Scientist: The target is a bacterial putative Se/S carrier protein-like domain-containing protein: MAQGVILFPSIHFALRAEKLVKQKGILHKLIPVPRHLSSDCGVCLRVPWEKKEEVLGILGQGSVKVDGAHPLPDKS

The starting antibody Fv, numbered sequentially along each chain, is: VH: EVQLVQSGAEVKKPGSSVKVSCKASGGTIKNSNISWVRQAPGQGLEWMGGIITLLDSTNYAQKFQGRVTITADESTSTAYMELSSLRSEDTAVYYCARKGANPTGIISWGQGTLVTVSS VL: NFMLTQPHSVSESPGKTVTISCTRSSGSIGSYNVYWYQQRPGSAPTTVIYRNNERPSGVPDRFSGSIDSSSNSASLTISGLKTEDEADYYCQSSYNSAKLWVFGGGTKLTVL

Computed backbone of the complex, before any changes:
């Protein structure tokens, strides 16, 4: 399953994002921001990449500020 | 409005260790990014390392790798920095700095802790 | 890793404008946010600019921050200088997904 990450301007928004995504039953995990990406927060939300648009919609409706969304390289 | 209150000044001998505390007053260190920064007399700010408490993830500046240990105790709302194998050039004011879970992510600073390393 | 280079000192008269530069030696200045801290003698630093150009509540709007990608630098601009603005100013940025911090060397501002 291809993964991606959502980036946030602060831990505040990362935590709100996790809560909203959890309430919708979407697979997720808060992880450290990968080395190749830049973010002030240091924490990002990993989601299935096929769910990216659904997640961004949920976060937009919940007024969660987002700094970007990025696919992750496949890691076996 | 979280205030960071650090432990008091210390005088240490070379070769010993020091453990400085940083307590969040009026809040918690939960879901925080806490950094430790030192300032030798007449010098600039030097980042030593930090902890992302949500992930229990630590990162250290290469210069301090192997000598510094940063921890957090959420039950007491206190972060710690321990620096071992002290030498005279470790004489400095040690600051904690917190980026909490507020929407802005503004960094607040502790008052500083003077550590003097002398024979 | 990289360095942030600031002038050692700047000076200007009350009521005038000063700009303090912060030049990044490698990697793009725009890849990570820049923070600015003010430190008065004998005091802990305080944040005057976060996220490149945003002011915390209580910081006067005469403090502003900017990024210039062509010179790979950030700037702190203080207009309408007051004597209480005399302080050391540090820029700070990061790398490795903001896990690792780097401070500029600091700039002493004198208000003559």
């Amino acid at each position: 399953m291809a993964q991606g990450v959502i980036l946030f301007p602060s831990i505040h928004f990362a935590l709100r994002a996790e809560k909203l995504v959890k309430q919708k039953g979407i697979l997720h995990k808060l992880i450290p921001v990968p080395r190749h990406l830049s973010s002030d927060c240091g924490v990002c939300l990993r989601v299935p990449w096929e769910k990216k648009e659904e997640v961004l919609g949920i976060l937009g409706q919940g007024s969660v500020k987002v700094d970007g969304a990025h696919p992750l390289p496949d890691k076996s | 409005e979280v205030q960071l209150v650090q432990s008091g000044a210390e005088v240490k001998k070379p070769g010993s260790s020091v453990k400085v505390s940083c307590k969040a007053s009026g809040g918690t260190i939960k879901n925080s990014n806490i950094s430790w920064v030192r300032q030798a007399p007449g010098q600039g700010l030097e980042w030593m390392g930090g902890i992302i408490t949500l992930l229990d993830s630590t990162n250290y500046a290469q210069k301090f790798q192997g000598r510094v240990t940063i921890t957090a105790d959420e039950s007491t709302s206190t972060a710690y920095m321990e620096l071992s194998s002290l030498r005279s050039e470790d004489t400095a004011v040690y600051y904690c700095a917190r980026k909490g879970a507020n929407p802005t992510g503004i960094i607040s600073w502790g008052q500083g802790t003077l550590v003097t390393v002398s024979s | 890793n990289f360095m942030l280079t600031q002038p050692h000192s700047v000076s200007e008269s009350p009521g005038k404008t000063v700009t303090i530069s912060c030049t990044r030696s490698s990697g793009s200045i725009g890849s990570y946010n820049v923070y600015w801290y003010q430190q008065r003698p004998g005091s802990a630093p305080t944040t005057v600019i976060y996220r490149n150009n945003e002011r915390p509540s209580g910081v006067p709007d005469r403090f502003s921050g900017s990024i210039d990608s062509s010179s790979n630098s950030a700037s702190l601009t203080i207009s309408g200088l007051k004597t209480e603005d005399e302080a050391d100013y540090y820029c700070q940025s990061s790398y490795n997904s903001a896990k690792l911090w780097v401070f500029g060397g600091g700039t002493k501002l004198t208000v003559l």

All structures and binding effects here are computed, not measured.

Is binding preserved when we change light-chain tyrosine 32 to asparagine?

Colleague: Yes, predicted binding is essentially preserved. Tyr32 rests against target Ser38, and Asn32 hydrogen bonds to it instead, apparently an even trade. The starting design remains the running best.

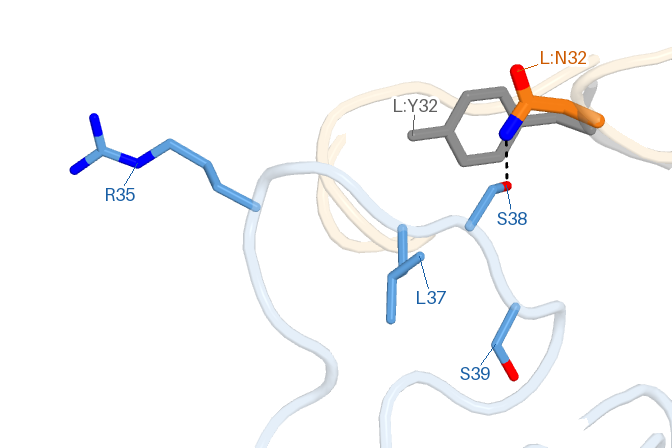
Light-chain tyrosine 32 to asparagine near target Ser38, with the old side chain gray, the new one orange and target residues blue. Throughout, dashed lines are the polar contacts of just the one model drawn; only those that persist from model to model count as bonds in the text.

Scientist: If we swap light-chain asparagine 33 to glutamate and tyrosine 35 to histidine, does the binder hold on any differently?

Colleague: Yes, it is predicted to lose hold. Both original residues hydrogen bond to target Asp40. Glutamate might repel that aspartate, but this candidate cannot be placed reliably, so its contacts are unknown.

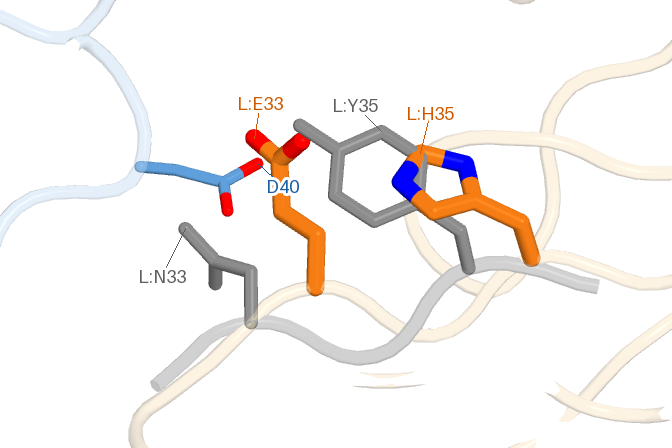
Light-chain asparagine 33 to glutamate and tyrosine 35 to histidine, with target Asp40.

Scientist: Sort light-chain serine 97 to valine: stronger binder, weaker binder or no change.

Colleague: Stronger binder, by prediction, and the new running best. Ser97 hydrogen bonds to the target backbone at Val33, Pro34 and Leu37. The pose now shifts, and Val97 lies against target Asp40 and Cys41, bonding backbone to backbone with Ser39. That pairing may outweigh the hydrogen bonds lost here and elsewhere.

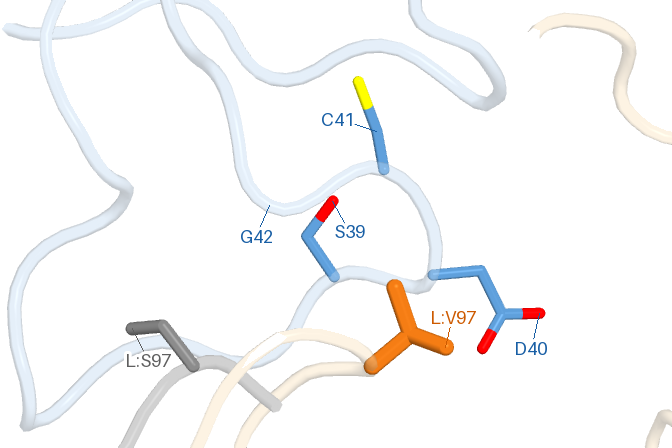
Light-chain serine 97 to valine near target Ser39, Asp40 and Cys41, with the old binder overlaid on the new pose.

Scientist: Is binding preserved with light-chain tyrosine 32 to phenylalanine and tyrosine 35 to histidine?

Colleague: No, predicted binding is reduced. Phe32 still meets target Ser38, but His35 loses the tyrosine's hydrogen bond to target Asp40. Histidine may be too short to reach, though neither substitution is tested alone.

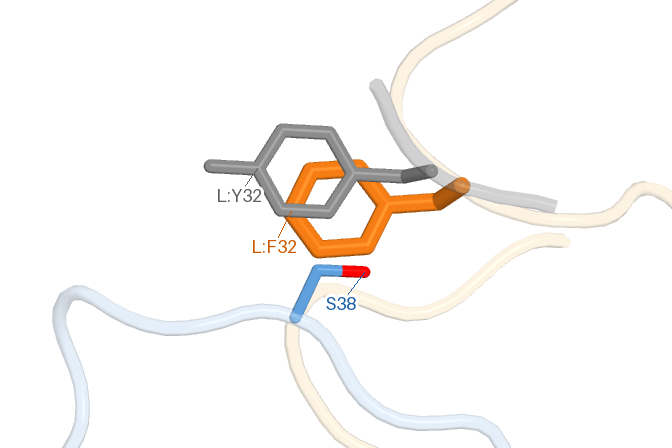
Light-chain tyrosine 32 to phenylalanine, with target Ser38.

Scientist: Does swapping heavy-chain leucine 54 to tryptophan alter the binder's hold?

Colleague: Yes, its modelled hold is far weaker. Leu54 nestles against the hydrophobic target residues Leu15 and Val43. Tryptophan is plausibly too bulky for that space, but there is no dependable pose to confirm it.

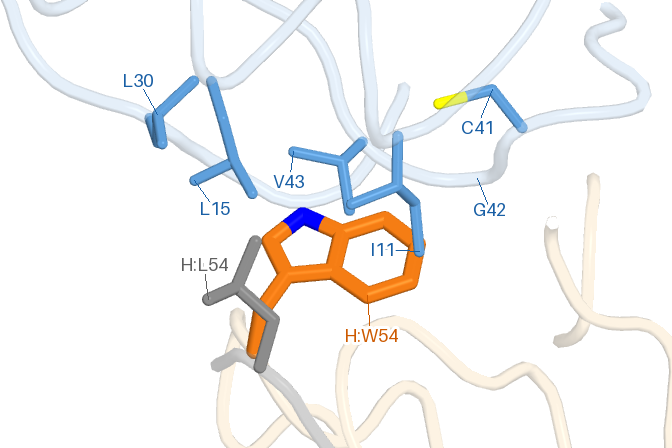
Heavy-chain leucine 54 to tryptophan, overlaid on the earlier pose near target Leu15 and Val43.

Scientist: Which bin fits heavy-chain serine 57 to tyrosine plus asparagine 102 to aspartate: stronger, weaker or unchanged?

Colleague: Stronger, as computed, and both join the running best. Ser57 only grazes target Pro32, whereas Tyr57 packs against it, as aromatic rings often do with proline. Asp102, like the asparagine, stays at the fringe near target Ser10. The ring is a plausible explanation, but the two effects cannot be separated.

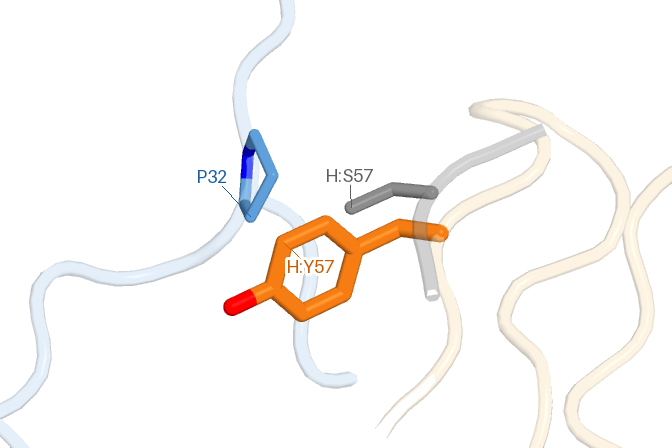
Heavy-chain serine 57 to tyrosine, with target Pro32.

Scientist: Does binding survive heavy-chain proline 103 to glutamate with light-chain tyrosine 95 to aspartate?

Colleague: It is predicted to drop. Glu103 keeps the proline's contacts with target His12 and Phe13 and adds a backbone hydrogen bond to Ser10. However, Asp95 loses the tyrosine's backbone bond to target Ser38, and heavy-chain Ala101 gives up contacts with target Ile11 and His12. Either substitution could be responsible.

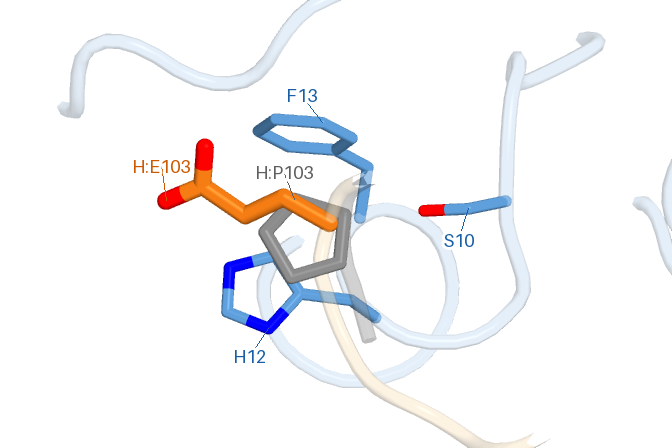
Heavy-chain proline 103 to glutamate, with target Ser10, His12 and Phe13.

Scientist: If we swap heavy-chain lysine 99 to arginine, is the hold any different?

Colleague: Not really; it is predicted to be about the same, so the running best keeps lysine. Both residues lie against target Asp40 and hydrogen bond to its backbone. The lysine's salt bridge disappears at little apparent cost.

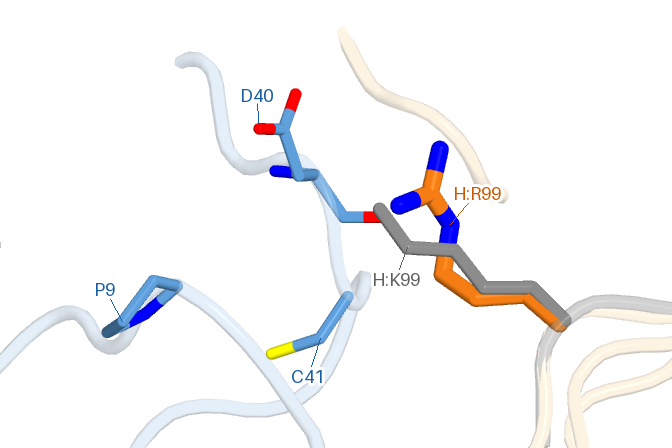
Heavy-chain lysine 99 to arginine, with target Pro9, Asp40 and Cys41.

Scientist: Sort light-chain tyrosine 95 to serine with asparagine 96 to alanine: stronger, weaker or no change.

Colleague: Weaker, in the prediction. Position 96 makes only glancing contacts before and after, while Ser95 loses the backbone bond to target Ser38. Since that bond does not use the ring, tyrosine may help by shaping its loop.

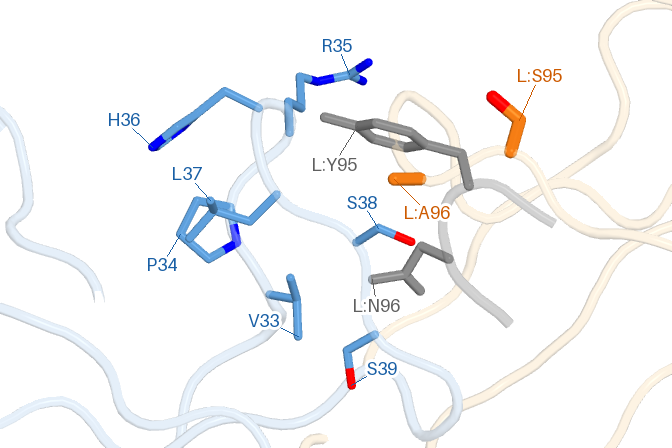
Light-chain tyrosine 95 to serine and asparagine 96 to alanine, with target Val33 through Ser39.

Scientist: Is binding preserved with heavy-chain isoleucine 52 to phenylalanine and light-chain tyrosine 95 to asparagine?

Colleague: No, predicted binding is greatly reduced. Ile52 touches target Gly42, and Phe52 also reaches target Ile11 and Val43. Yet Asn95 loses the bond to target Ser38, and heavy-chain Asn33 loses its bond to the backbone of target Cys41. The extra packing seemingly cannot offset the disrupted polar contacts.

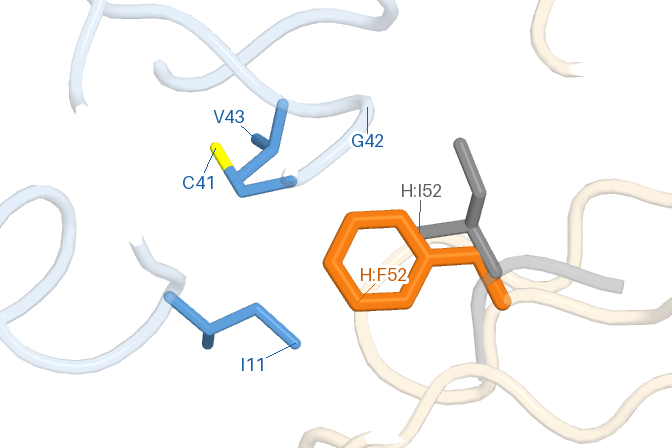
Heavy-chain isoleucine 52 to phenylalanine, with target Ile11, Gly42 and Val43.

Scientist: Does the hold change if we swap heavy-chain serine 32 to asparagine and light-chain asparagine 33 to aspartate?

Colleague: Yes, it is expected to weaken sharply. The heavy-chain substitution removes only a faint contact with target Ile11. The light-chain one replaces a hydrogen bond to target Asp40 with a neighbouring negative charge, making repulsion a likely contributor.

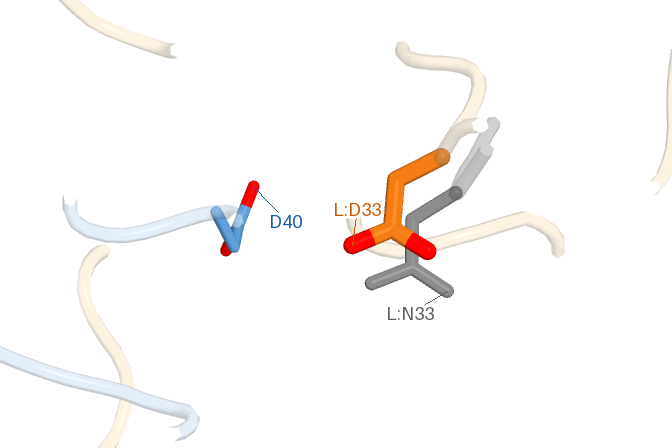
Light-chain asparagine 33 to aspartate, with target Asp40.

Scientist: Stronger, weaker or unchanged for heavy-chain lysine 99 to arginine with light-chain valine 97 to glycine?

Colleague: Stronger, as modelled, and both enter the running best. Val97 leans on target Asp40, whereas Gly97 bonds backbone to backbone with target Arg35 and Leu37. Arginine alone makes little difference, which points to glycine, at least in this pairing. Its flexibility may let the two backbones meet more comfortably.

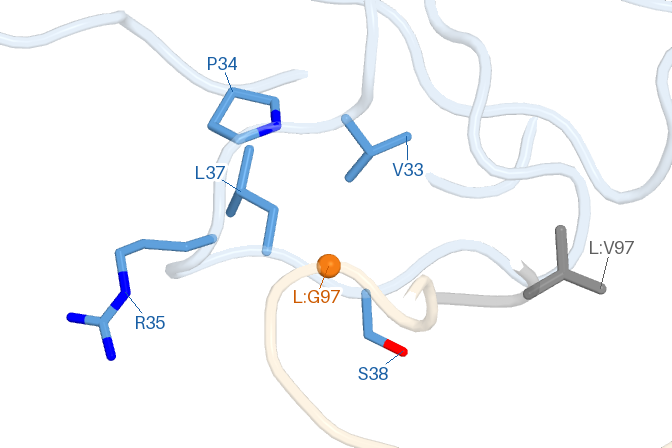
Light-chain valine 97 to glycine near target Arg35 and Leu37, with the old binder overlaid on the new pose.

Scientist: Is binding preserved with heavy-chain tyrosine 57 to isoleucine and light-chain glycine 97 to isoleucine?

Colleague: No, computed binding falls steeply. Ile57 still contacts target Pro32, but Ile97 loses the glycine's backbone bonds and finds no stable replacement. Valine is also branched and does pair with the target backbone on replacing serine, so branching alone seems an insufficient explanation.

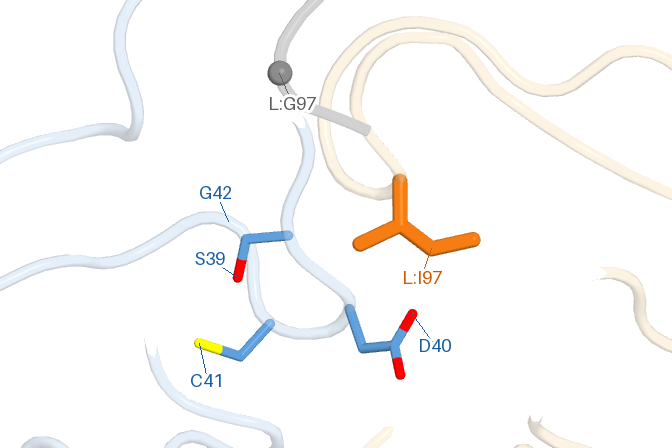
Light-chain glycine 97 to isoleucine near target Ser39 through Gly42, with the old binder overlaid on the new pose.

Scientist: If we swap heavy-chain isoleucine 52 to alanine and light-chain asparagine 96 to aspartate, does it hold differently?

Colleague: Yes, its predicted hold loosens. Asp96 stays against target Arg35 and adds a salt bridge, but Ala52 no longer reaches target Gly42. The lost packing may cost more than the charge pair returns.

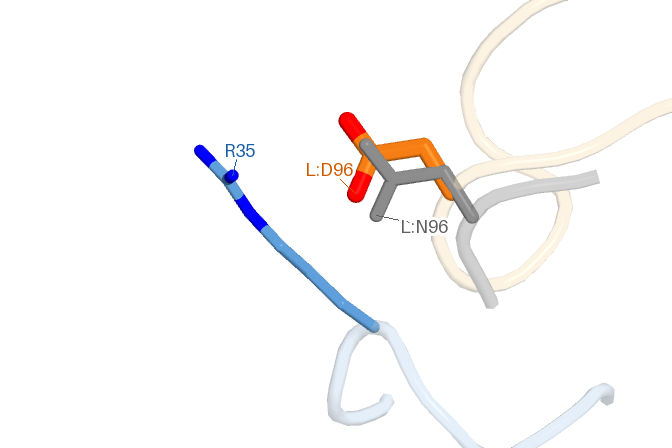
Light-chain asparagine 96 to aspartate, with target Arg35.

Scientist: Sort light-chain tyrosine 32 to serine with alanine 98 to glycine: stronger, weaker or no change.

Colleague: Stronger, by prediction, and this candidate becomes the running best. Tyr32 and Ala98 sit against target Ser38 and Ser39 respectively, while their smaller replacements only brush that loop. The contacts do not explain the gain.

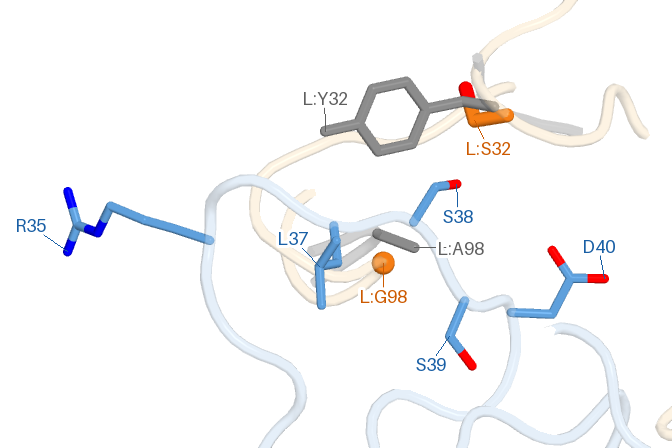
Light-chain tyrosine 32 to serine and alanine 98 to glycine, with target Leu37 through Asp40.

Scientist: Is binding preserved with heavy-chain glycine 100 to isoleucine and light-chain serine 32 to lysine?

Colleague: No, it is predicted to be much weaker. Ile100 loses the glycine's slight contact with target Ile11, and Lys32 skims target Asp40 instead of Ser38. Light-chain Asn33 also loses its hydrogen bond to Asp40, suggesting that added bulk at one site or both unsettles the interface.

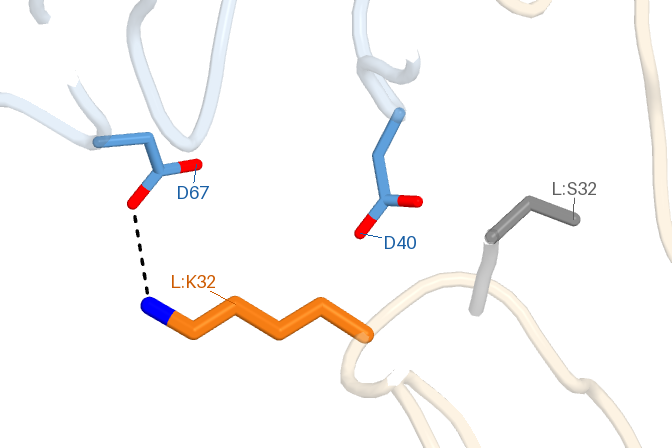
Light-chain serine 32 to lysine near target Asp40 and Asp67, with the old binder overlaid on the new pose.

Scientist: Which candidate is best overall?

Colleague: The one combining heavy-chain Tyr57, Arg99 and Asp102 with light-chain Ser32, Gly97 and Gly98. It is predicted to bind far better than the start, with a confidently modelled interface. Its sequence is: VH: EVQLVQSGAEVKKPGSSVKVSCKASGGTIKNSNISWVRQAPGQGLEWMGGIITLLDYTNYAQKFQGRVTITADESTSTAYMELSSLRSEDTAVYYCARRGADPTGIISWGQGTLVTVSS VL: NFMLTQPHSVSESPGKTVTISCTRSSGSIGSSNVYWYQQRPGSAPTTVIYRNNERPSGVPDRFSGSIDSSSNSASLTISGLKTEDEADYYCQSSYNGGKLWVFGGGTKLTVL

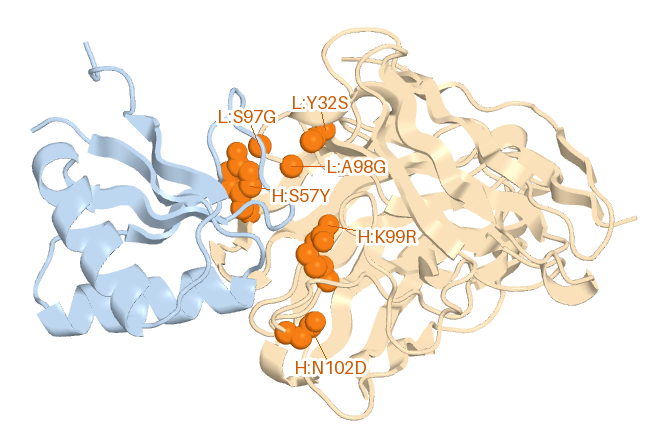
The final complex, with the target pale blue, the binder pale orange and side chains that differ from the start as orange spheres.

Scientist: What does this target want from a binder?

Colleague: The predictions favor hydrogen bond donors and positive charge around target Asp40: light-chain Asn33, Tyr35 and Arg51, with lysine or arginine at heavy-chain 99. They also favor medium-sized aliphatic residues at heavy-chain 52, 54 and 55, covering target Leu15, Leu30 through Pro32, Gly42 and Val43. Heavy-chain Tyr57 adds a ring against target Pro32, and heavy-chain Pro103 meets target His12 and Phe13.

Along the target loop from Arg35 to Ser39, they favor backbone hydrogen bonding, with glycine at light-chain 97, small residues at light-chain 32 and 98 together, and light-chain Tyr95 retained.

They disfavor tryptophan at heavy-chain 54. With less certainty, because these substitutions come in pairs, they also disfavor acids at light-chain 33, histidine at light-chain 35, a much larger or smaller residue at heavy-chain 52, and isoleucine in place of glycine at light-chain 97 or heavy-chain 100.